Biochemist: The target is a two-component response regulator from Vulgatibacter: MHRHRVLLLEDEPELAELLIELLADLSYEVERAATMSEALSSLSKSTPCAIVADLTLPDVARADVVTRLRTRSKGASIVLMSAISSQDLEALGKREGVDGVIAKPFDLEHFERSIVLACRHEAREEAESEAEQQNV

The starting nanobody, numbered sequentially along its chain, is: EVQLVESGGGLVQPGGSLRLSCVGSGRTFSIVIMGWYRQAPGQEPEFLARITRRGRIKYADSVKGRFTISRDLAKSTVYLQMDYLKPEDTAVYYCNAVLSTYLTPAWGQGTQVTVSS

Predicted complex (target, then binder):
């Protein structure tokens, strides 16, 4: 029921579990999908404020991840995670128009800030572009 | 640059109790999770319990109800109270922390717990 609901698309179970716990510490309600199929099923039922998606998934090519999510992601921000080069990830994110990218490995502060920004409306993000984004 | 030191292990009879402590030192402000694992010879490490910076706790099903994790934030210390100990709890017990930098794990050197009559 909270507007801070996140869909985490990550097939590696140890990392997924850790991120779920860390996001729950910030009062996010997190649903995990280990595959694109599971993610699309979740999106057909409700819309999270953000989708945090790894580009490496068992049932979809990396180039198709954003396109597939967009078929059902209405209103949800998309944040990509990947271990590909930071340059390639930035370029992909810009080309696809996503709301953030997170290069692996990442500091927790960067991960948390990216989710906070993704879950806020763009007007609010514009108004706070020069201010620190902080949530507890 | 975070060091973890466990203490409180030893020999105990079946049905007995032990309390393990783990003291963190160094850049302890970077610790976001502290927890406990154990490893018996020839086996893979087993997760037992962990606690996040804000106090969220998770237990492995195998120890739920017998083990209790707690902490003292001022001392950067986490505890594991182990009750109703069984011979199968015999293992080396390791303190673990997850650091904010790259979610890097830090590990203690372990403390032996032996449950035997």
């Amino acid at each position: 029921m909270h507007r801070h609901r996140v869909l985490l698309l990550e097939d590696e179970p140890e990392l997924a579990e850790l991120l779920i716990e860390l996001l729950a510490d910030l009062s996010y309600e997190v649903e995990r999908a280990a595959t694109m199929s599971e993610a699309l099923s979740s999106l057909s039922k409700s819309t999270p404020c953000a989708i945090v998606a790894d580009l490496t998934l068992p049932d979809v090519a990396r180039a198709d991840v954003v396109t597939r999510l967009r078929t059902r992601s209405k209103g949800a921000s998309i944040v990509l995670m990947s271990a590909i080069s930071s340059q390639d990830l930035e370029a992909l994110g810009k080309r696809e128009g996503v709301d953030g990218v997170i290069a692996k490995p990442f500091d927790l502060e960067h991960f948390e800030r990216s989710i906070v920004l993704a879950c806020r409306h763009e007007a609010r993000e514009e108004a706070e572009s020069e201010a620190e984004q902080q949530n507890v | 640059e975070v060091q973890l030191v466990e203490s409180g292990g030893g020999l105990v009879q079946p049905g007995g109790s032990l309390r393990l402590s783990c003291v963190g030192s160094g850049r302890t402000f970077s610790i976001v999770i502290m927890g406990w694992y154990r490893q018996a010879p020839g086996q893979e490490p087993e997760f037992l319990a962990r606690i996040t910076r804000r106090g969220r706790i998770k237990y492995a099903d195998s120890v739920k109800g017998r083990f209790t994790i707690s902490r003292d934030l001022a001392k950067s210390t986490v505890y594991l109270q182990m009750d109703y100990l069984k011979p199968e709890d015999t293992a080396v017990y390791y303190c673990n922390a997850v650091l904010s930098t790259y979610l890097t794990p830090a590990w203690g050197q372990g403390t032996q717990v032996t449950v035997s009559s």

Structural biologist: Every structure and binding effect here is a computed prediction, not a laboratory measurement.

Biochemist: The binder's Arg54, in CDR2, rests against the target's Asp25. Is binding lost with alanine in place of Arg54?

Structural biologist: No, a gain is predicted, so alanine carries forward. It still touches Asp25, though the binder's CDR3 loses contacts with the target's Leu18 and Asp107. Arginine made no salt bridge, so its long, flexible side chain may have contributed little.

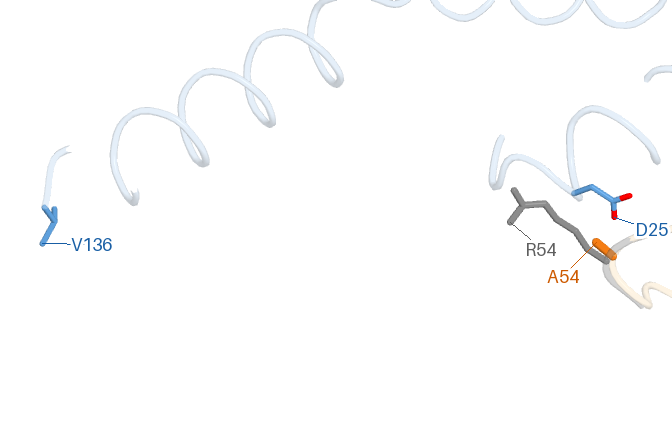
Alanine in place of Arg54 near the target's Asp25 and Val136, with the old side chain gray, the new orange and the target blue. These views use one predicted model apiece and draw its polar contacts as dashes; only those that persist from model to model count as bonds in the text.

Biochemist: The binder's Thr52, in CDR2, touches and hydrogen-bonds to the target's Asp25. Tell me whether isoleucine in place of Thr52 affects binding.

Structural biologist: It seems to: modelled binding weakens. Isoleucine lies against the target's Glu21 and Asp25, but the hydrogen bond from this position disappears. That acidic patch probably prefers a hydroxyl to a hydrocarbon.

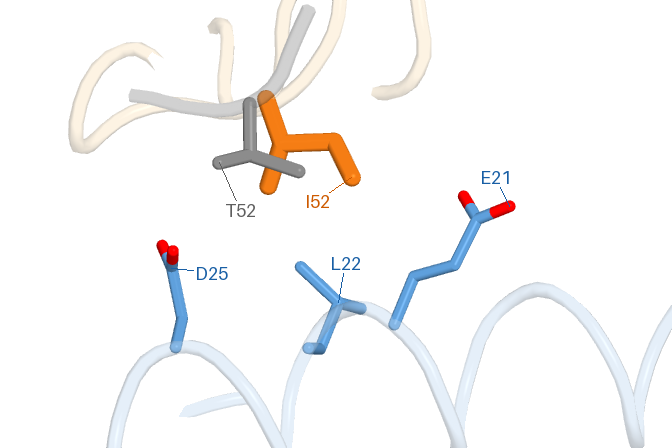
Isoleucine in place of Thr52, beside the target's Glu21, Leu22 and Asp25.

Biochemist: Next come asparagine in place of Thr52, glutamate in place of Lys58 and glutamine in place of Tyr102. Lys58 forms salt bridges with the target's Glu17 and Glu21, and Tyr102, in CDR3, covers its Pro105, Phe106 and Asp107. Is this candidate a poorer binder than the best design so far?

Structural biologist: Yes, far poorer in prediction, with no reliable binding arrangement. Glutamate facing glutamates could repel, but the three effects cannot be separated.

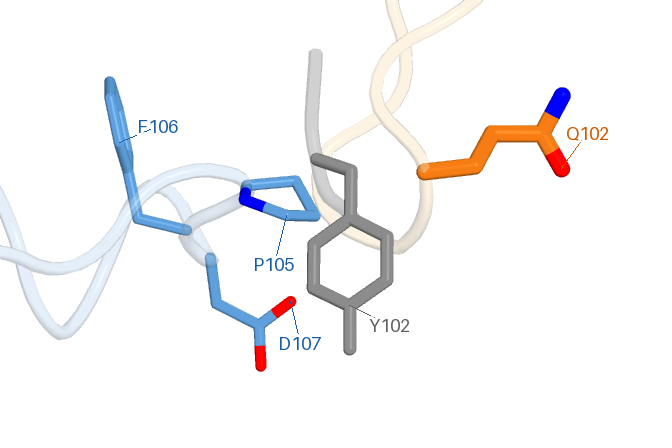
Glutamine in place of Tyr102, overlaid on the earlier pose by the target's Pro105, Phe106 and Asp107.

Biochemist: The binder's Arg56, in CDR2, hydrogen-bonds to the target's Ala24 backbone and pairs with its Asp25, while Thr101 grazes its Asp107. Give me a call on glycine in place of Arg56 with histidines in place of Thr101 and Tyr102: keep, cut or indifferent?

Structural biologist: Cut; predicted binding worsens sharply, and the binder's placement becomes uncertain. Disturbing two loops at once may remove too much support.

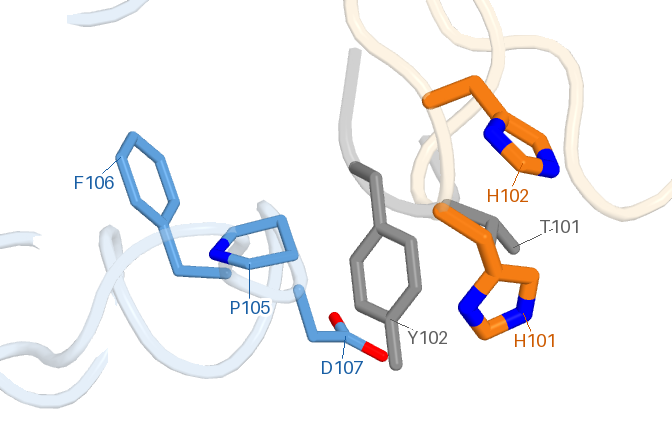
Histidines in place of Thr101 and Tyr102, near the target's Pro105, Phe106 and Asp107.

Biochemist: The binder's Ile57, in CDR2, has no consistent target contact. Leucine in place of Ile57: keep or toss?

Structural biologist: Either. Predicted binding is essentially unaffected, so isoleucine stays for now. Leucine makes no lasting contact either, which probably explains the tolerance.

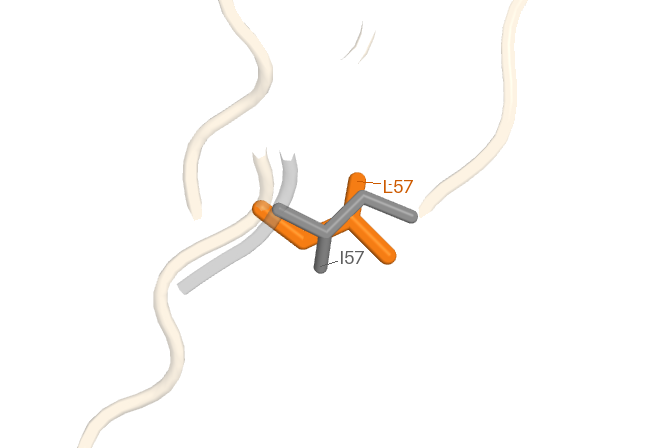
Leucine in place of Ile57, with no target residue close enough to draw.

Biochemist: The binder's Ser100, in CDR3, shares a backbone hydrogen bond with the target's Leu108. True or false: glutamine in place of Thr52, tyrosine in place of Ser100 and glycine in place of Thr101 together bind less tightly than the best design so far.

Structural biologist: True, much less tightly by prediction, and no convincing complex emerges. Glycine might loosen CDR3, or the larger side chains might crowd the interface.

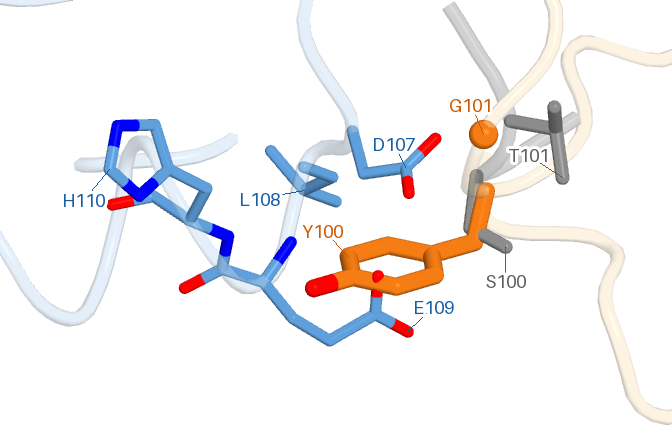
Tyrosine in place of Ser100 and glycine in place of Thr101, overlaid on the earlier pose by the target's Asp107 through His110.

Biochemist: The binder's Ile33, in CDR1, touches the target's Leu22, and Arg50, in CDR2, forms a salt bridge with its Glu21. Is binding lost with glycines in place of Ile33 and Arg50?

Structural biologist: Yes, predicted binding declines steeply, with no dependable pose. Removing both a hydrophobic contact and a charge pair probably leaves little grip on that helix.

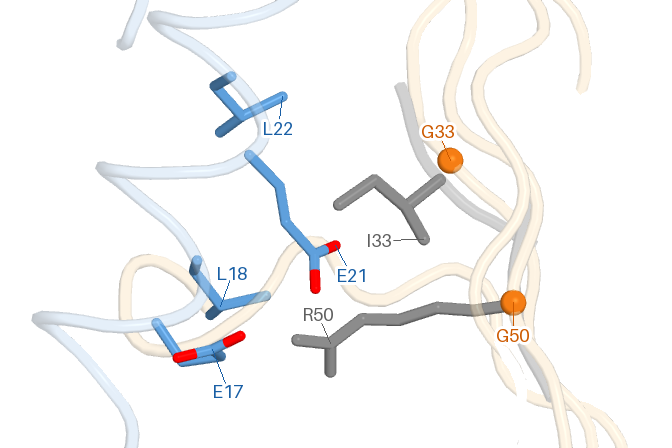
Glycines in place of Ile33 and Arg50, overlaid on the earlier pose by the target's Glu17, Leu18, Glu21 and Leu22.

Biochemist: Besides covering the target's loop, the binder's Tyr102 shares a backbone hydrogen bond with its Phe106. Tell me whether glycine in place of Tyr102 affects binding.

Structural biologist: It seems to: computed binding weakens. Glycine keeps that bond and adds one to the target's Asp107, but the packing is gone. The ring apparently supplies something backbone bonds cannot.

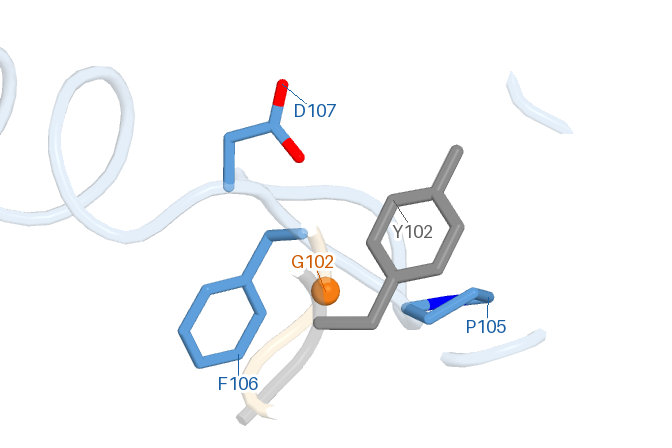
Glycine in place of Tyr102, beside the target's Pro105, Phe106 and Asp107.

Biochemist: The binder's Leu103, in CDR3, nestles against the target's Phe106 and Leu108. Does proline in place of Ile33 with tyrosine in place of Leu103 make a poorer binder?

Structural biologist: Yes, a far poorer one is predicted, without a settled pose. Proline could distort the backbone, or tyrosine could overfill a hydrophobic space.

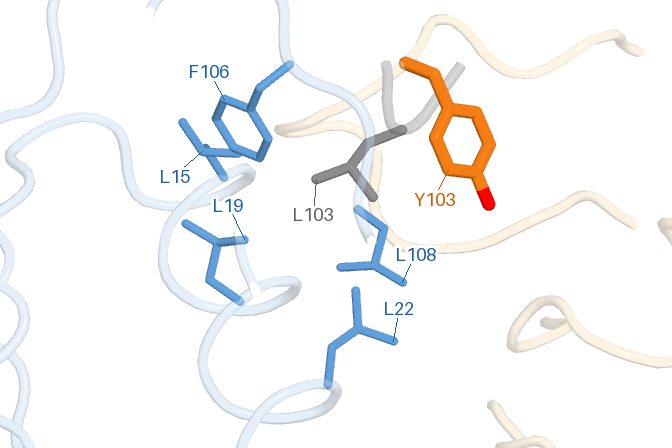
Tyrosine in place of Leu103, overlaid on the earlier pose by the target's Leu22, Phe106 and Leu108.

Biochemist: Back to the binder's partner for the target's Ala24 and Asp25. What is your call on leucine in place of Arg56 alone?

Structural biologist: Cut; expected binding worsens greatly, and no trustworthy arrangement remains. Leucine's side chain cannot donate hydrogen bonds, which this polar spot probably needs.

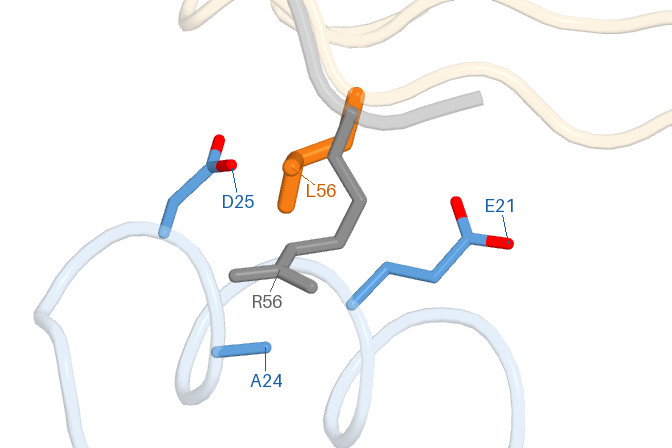
Leucine in place of Arg56, near the target's Glu21, Ala24 and Asp25.

Biochemist: Lysine in place of Ile33, isoleucine in place of Ser100 and asparagine in place of Thr101 alter the neighbors of the target's Leu22, Leu108 and Asp107. Keep or toss?

Structural biologist: Toss; predicted binding is far worse and the docking unclear. A charge against Leu22 is one plausible cause, though nothing isolates it.

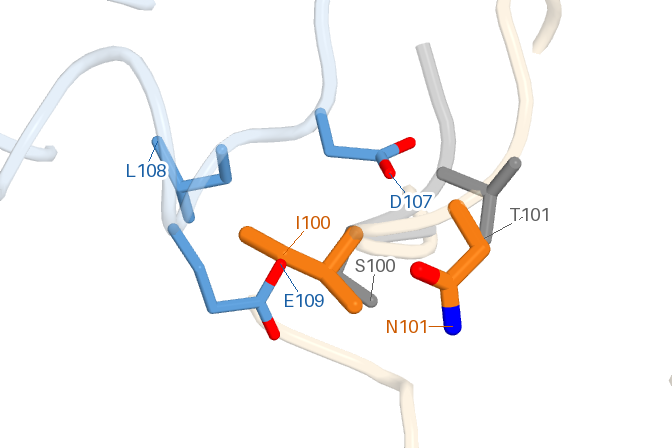
Isoleucine in place of Ser100 and asparagine in place of Thr101, overlaid on the earlier pose by the target's Asp107, Leu108 and Glu109.

Biochemist: True or false: histidine in place of Ile33, arginine in place of Ser100 and aspartate in place of Tyr102, facing the target's Leu22, Leu108 and loop, bind less tightly.

Structural biologist: True, by a wide predicted margin, with no credible pose. Aspartate sacrifices the ring and may repel the target's Asp107, but the others could contribute.

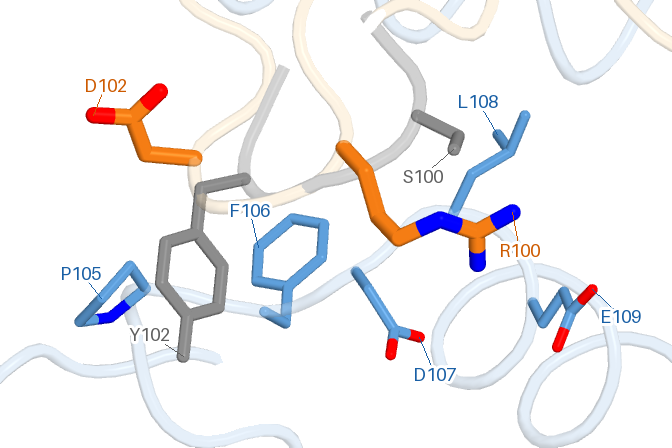
Arginine in place of Ser100 and aspartate in place of Tyr102, near the target's Pro105 through Glu109.

Biochemist: Is binding lost with valine in place of Ile33, tyrosine in place of Ala54 and tryptophan in place of Leu103, where the binder meets the target's Leu22, Asp25 and Phe106?

Structural biologist: Yes, modelled binding drops heavily, and the binder finds no definite position. Either large ring might be too bulky.

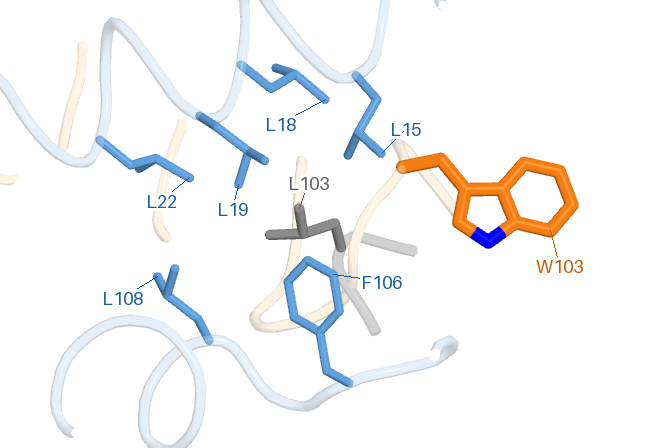
Tryptophan in place of Leu103, overlaid on the earlier pose by the target's Leu18, Leu22, Phe106 and Leu108.

Biochemist: Returning to the target's loop, tell me whether isoleucine in place of Tyr102 affects binding.

Structural biologist: It seems to: predicted binding weakens drastically, and unlike with glycine, no reliable pose survives. Hydrophobicity alone looks insufficient; a branched side chain may fit badly where a flat ring lay.

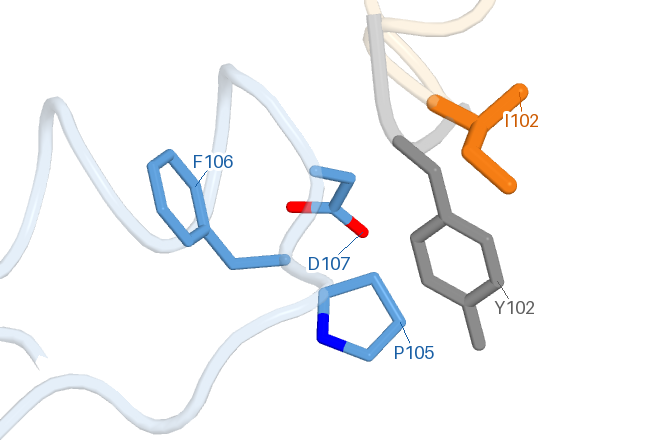
Isoleucine in place of Tyr102, near the target's Pro105, Phe106 and Asp107.

Biochemist: Consider aspartate in place of Phe29 in CDR1, glycine in place of Ala54 and leucine in place of Ile57. Only Ala54 steadily touches the target, at Asp25. Is this candidate a poorer binder?

Structural biologist: No, it is predicted to be better, and all three carry forward. The binder's Gly54 hydrogen-bonds through its backbone to Asp25, while Asp29 and Leu57 make no regular contact. Glycine's flexibility may permit that bond, and leucine alone was neutral, but Asp29 could matter indirectly.

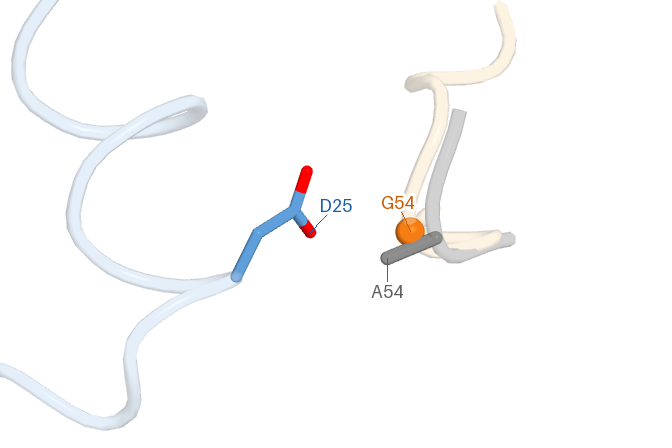
Glycine in place of Ala54, beside the target's Asp25.

Biochemist: Give me a call on lysine in place of Leu103, which sits against the target's Phe106 and Leu108.

Structural biologist: Cut; computed binding worsens markedly. Lysine holds no steady contact, and the binder shifts, its Ile33 leaving the target's Leu22 for Glu21. The hydrophobic patch probably cannot accommodate a charge.

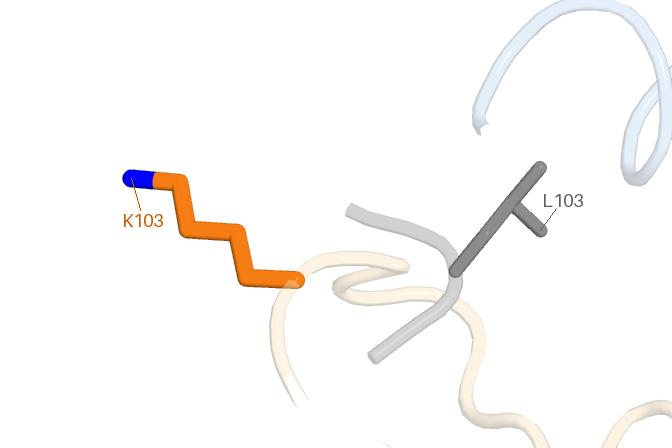
Lysine in place of Leu103, with the old binder overlaid on the new pose and no target residue close enough to draw.

Biochemist: The binder's Arg50 now pairs with the target's Glu17 and Glu21. Glycine in place of Ile33, lysine in place of Arg50 and glycine in place of Ser100: keep or toss?

Structural biologist: Toss; predicted binding falls a long way, leaving the pose unresolved. Lysine preserves the charge, but its geometry, lost packing on the target's Leu22 or a looser CDR3 could be responsible.

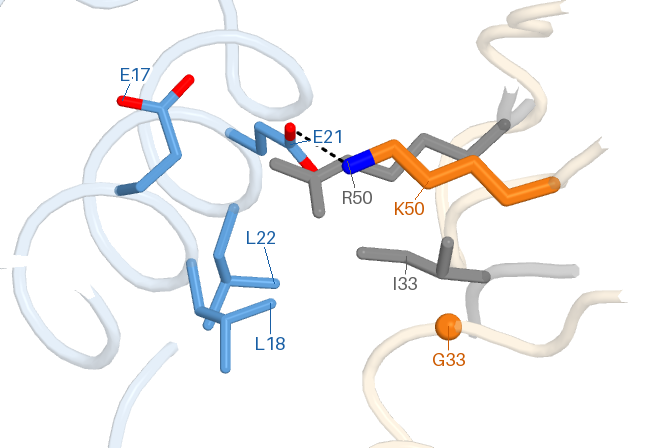
Lysine in place of Arg50 and glycine in place of Ile33, near the target's Glu17, Leu18, Glu21 and Leu22.

Biochemist: The binder's Arg56 still engages the target's Ala24 and Asp25, and Ser100 its Leu108 backbone. True or false: asparagine in place of Arg56 with glutamine in place of Ser100 binds less tightly.

Structural biologist: False; it is predicted to bind more tightly, so both stay. Asn56 hydrogen-bonds to Asp25, suggesting a donor can suffice without a charge. Gln100 keeps the backbone bond and adds packing against the target's Leu108 and Glu109. Either replacement could explain the gain.

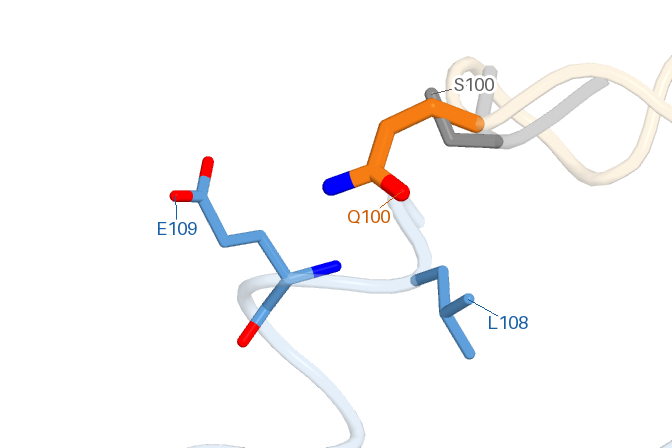
Glutamine in place of Ser100, beside the target's Leu108 and Glu109.

Biochemist: Which design is best overall?

Structural biologist: That last candidate, with Asp29, Gly54, Asn56, Leu57 and Gln100. It has a confidently modelled interface and is predicted to bind far better than the start: EVQLVESGGGLVQPGGSLRLSCVGSGRTDSIVIMGWYRQAPGQEPEFLARITRGGNLKYADSVKGRFTISRDLAKSTVYLQMDYLKPEDTAVYYCNAVLQTYLTPAWGQGTQVTVSS

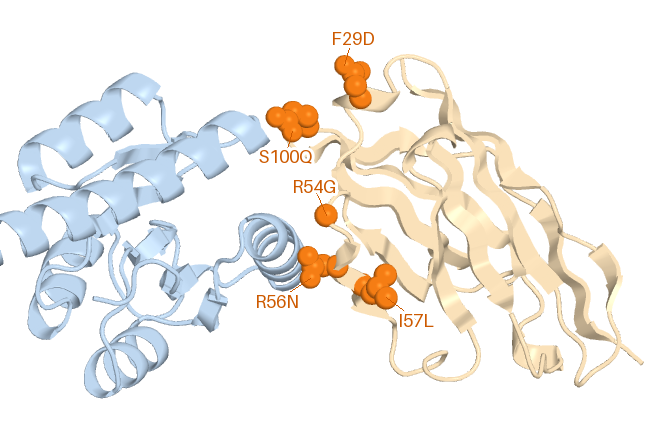
The final complex, with the target pale blue, the binder pale orange and the changed side chains as orange spheres.

Biochemist: What does this target want from a binder?

Structural biologist: The predictions favor polar partners along its acidic helix. The binder's Thr52, Asn56 and Gly54 backbone hydrogen-bond to the target's Asp25, while its positively charged Arg50 and Lys58 meet Glu21.

On the neighboring nonpolar surface, they favor the binder's Val32 and Ile33 against the target's Leu22, and its Leu103 against Phe106 and Leu108. The binder's Tyr102 ring covers the target's Pro105 through Asp107, Gln100 reaches Leu108 and Glu109, and both make backbone hydrogen bonds.

They disfavor aliphatic side chains at binder positions 52 and 56, losing the ring at 102, and lysine at 103. Every candidate changing Ile33 or Arg50 also fares badly, though always alongside other replacements, so keeping those two is a more tentative lesson.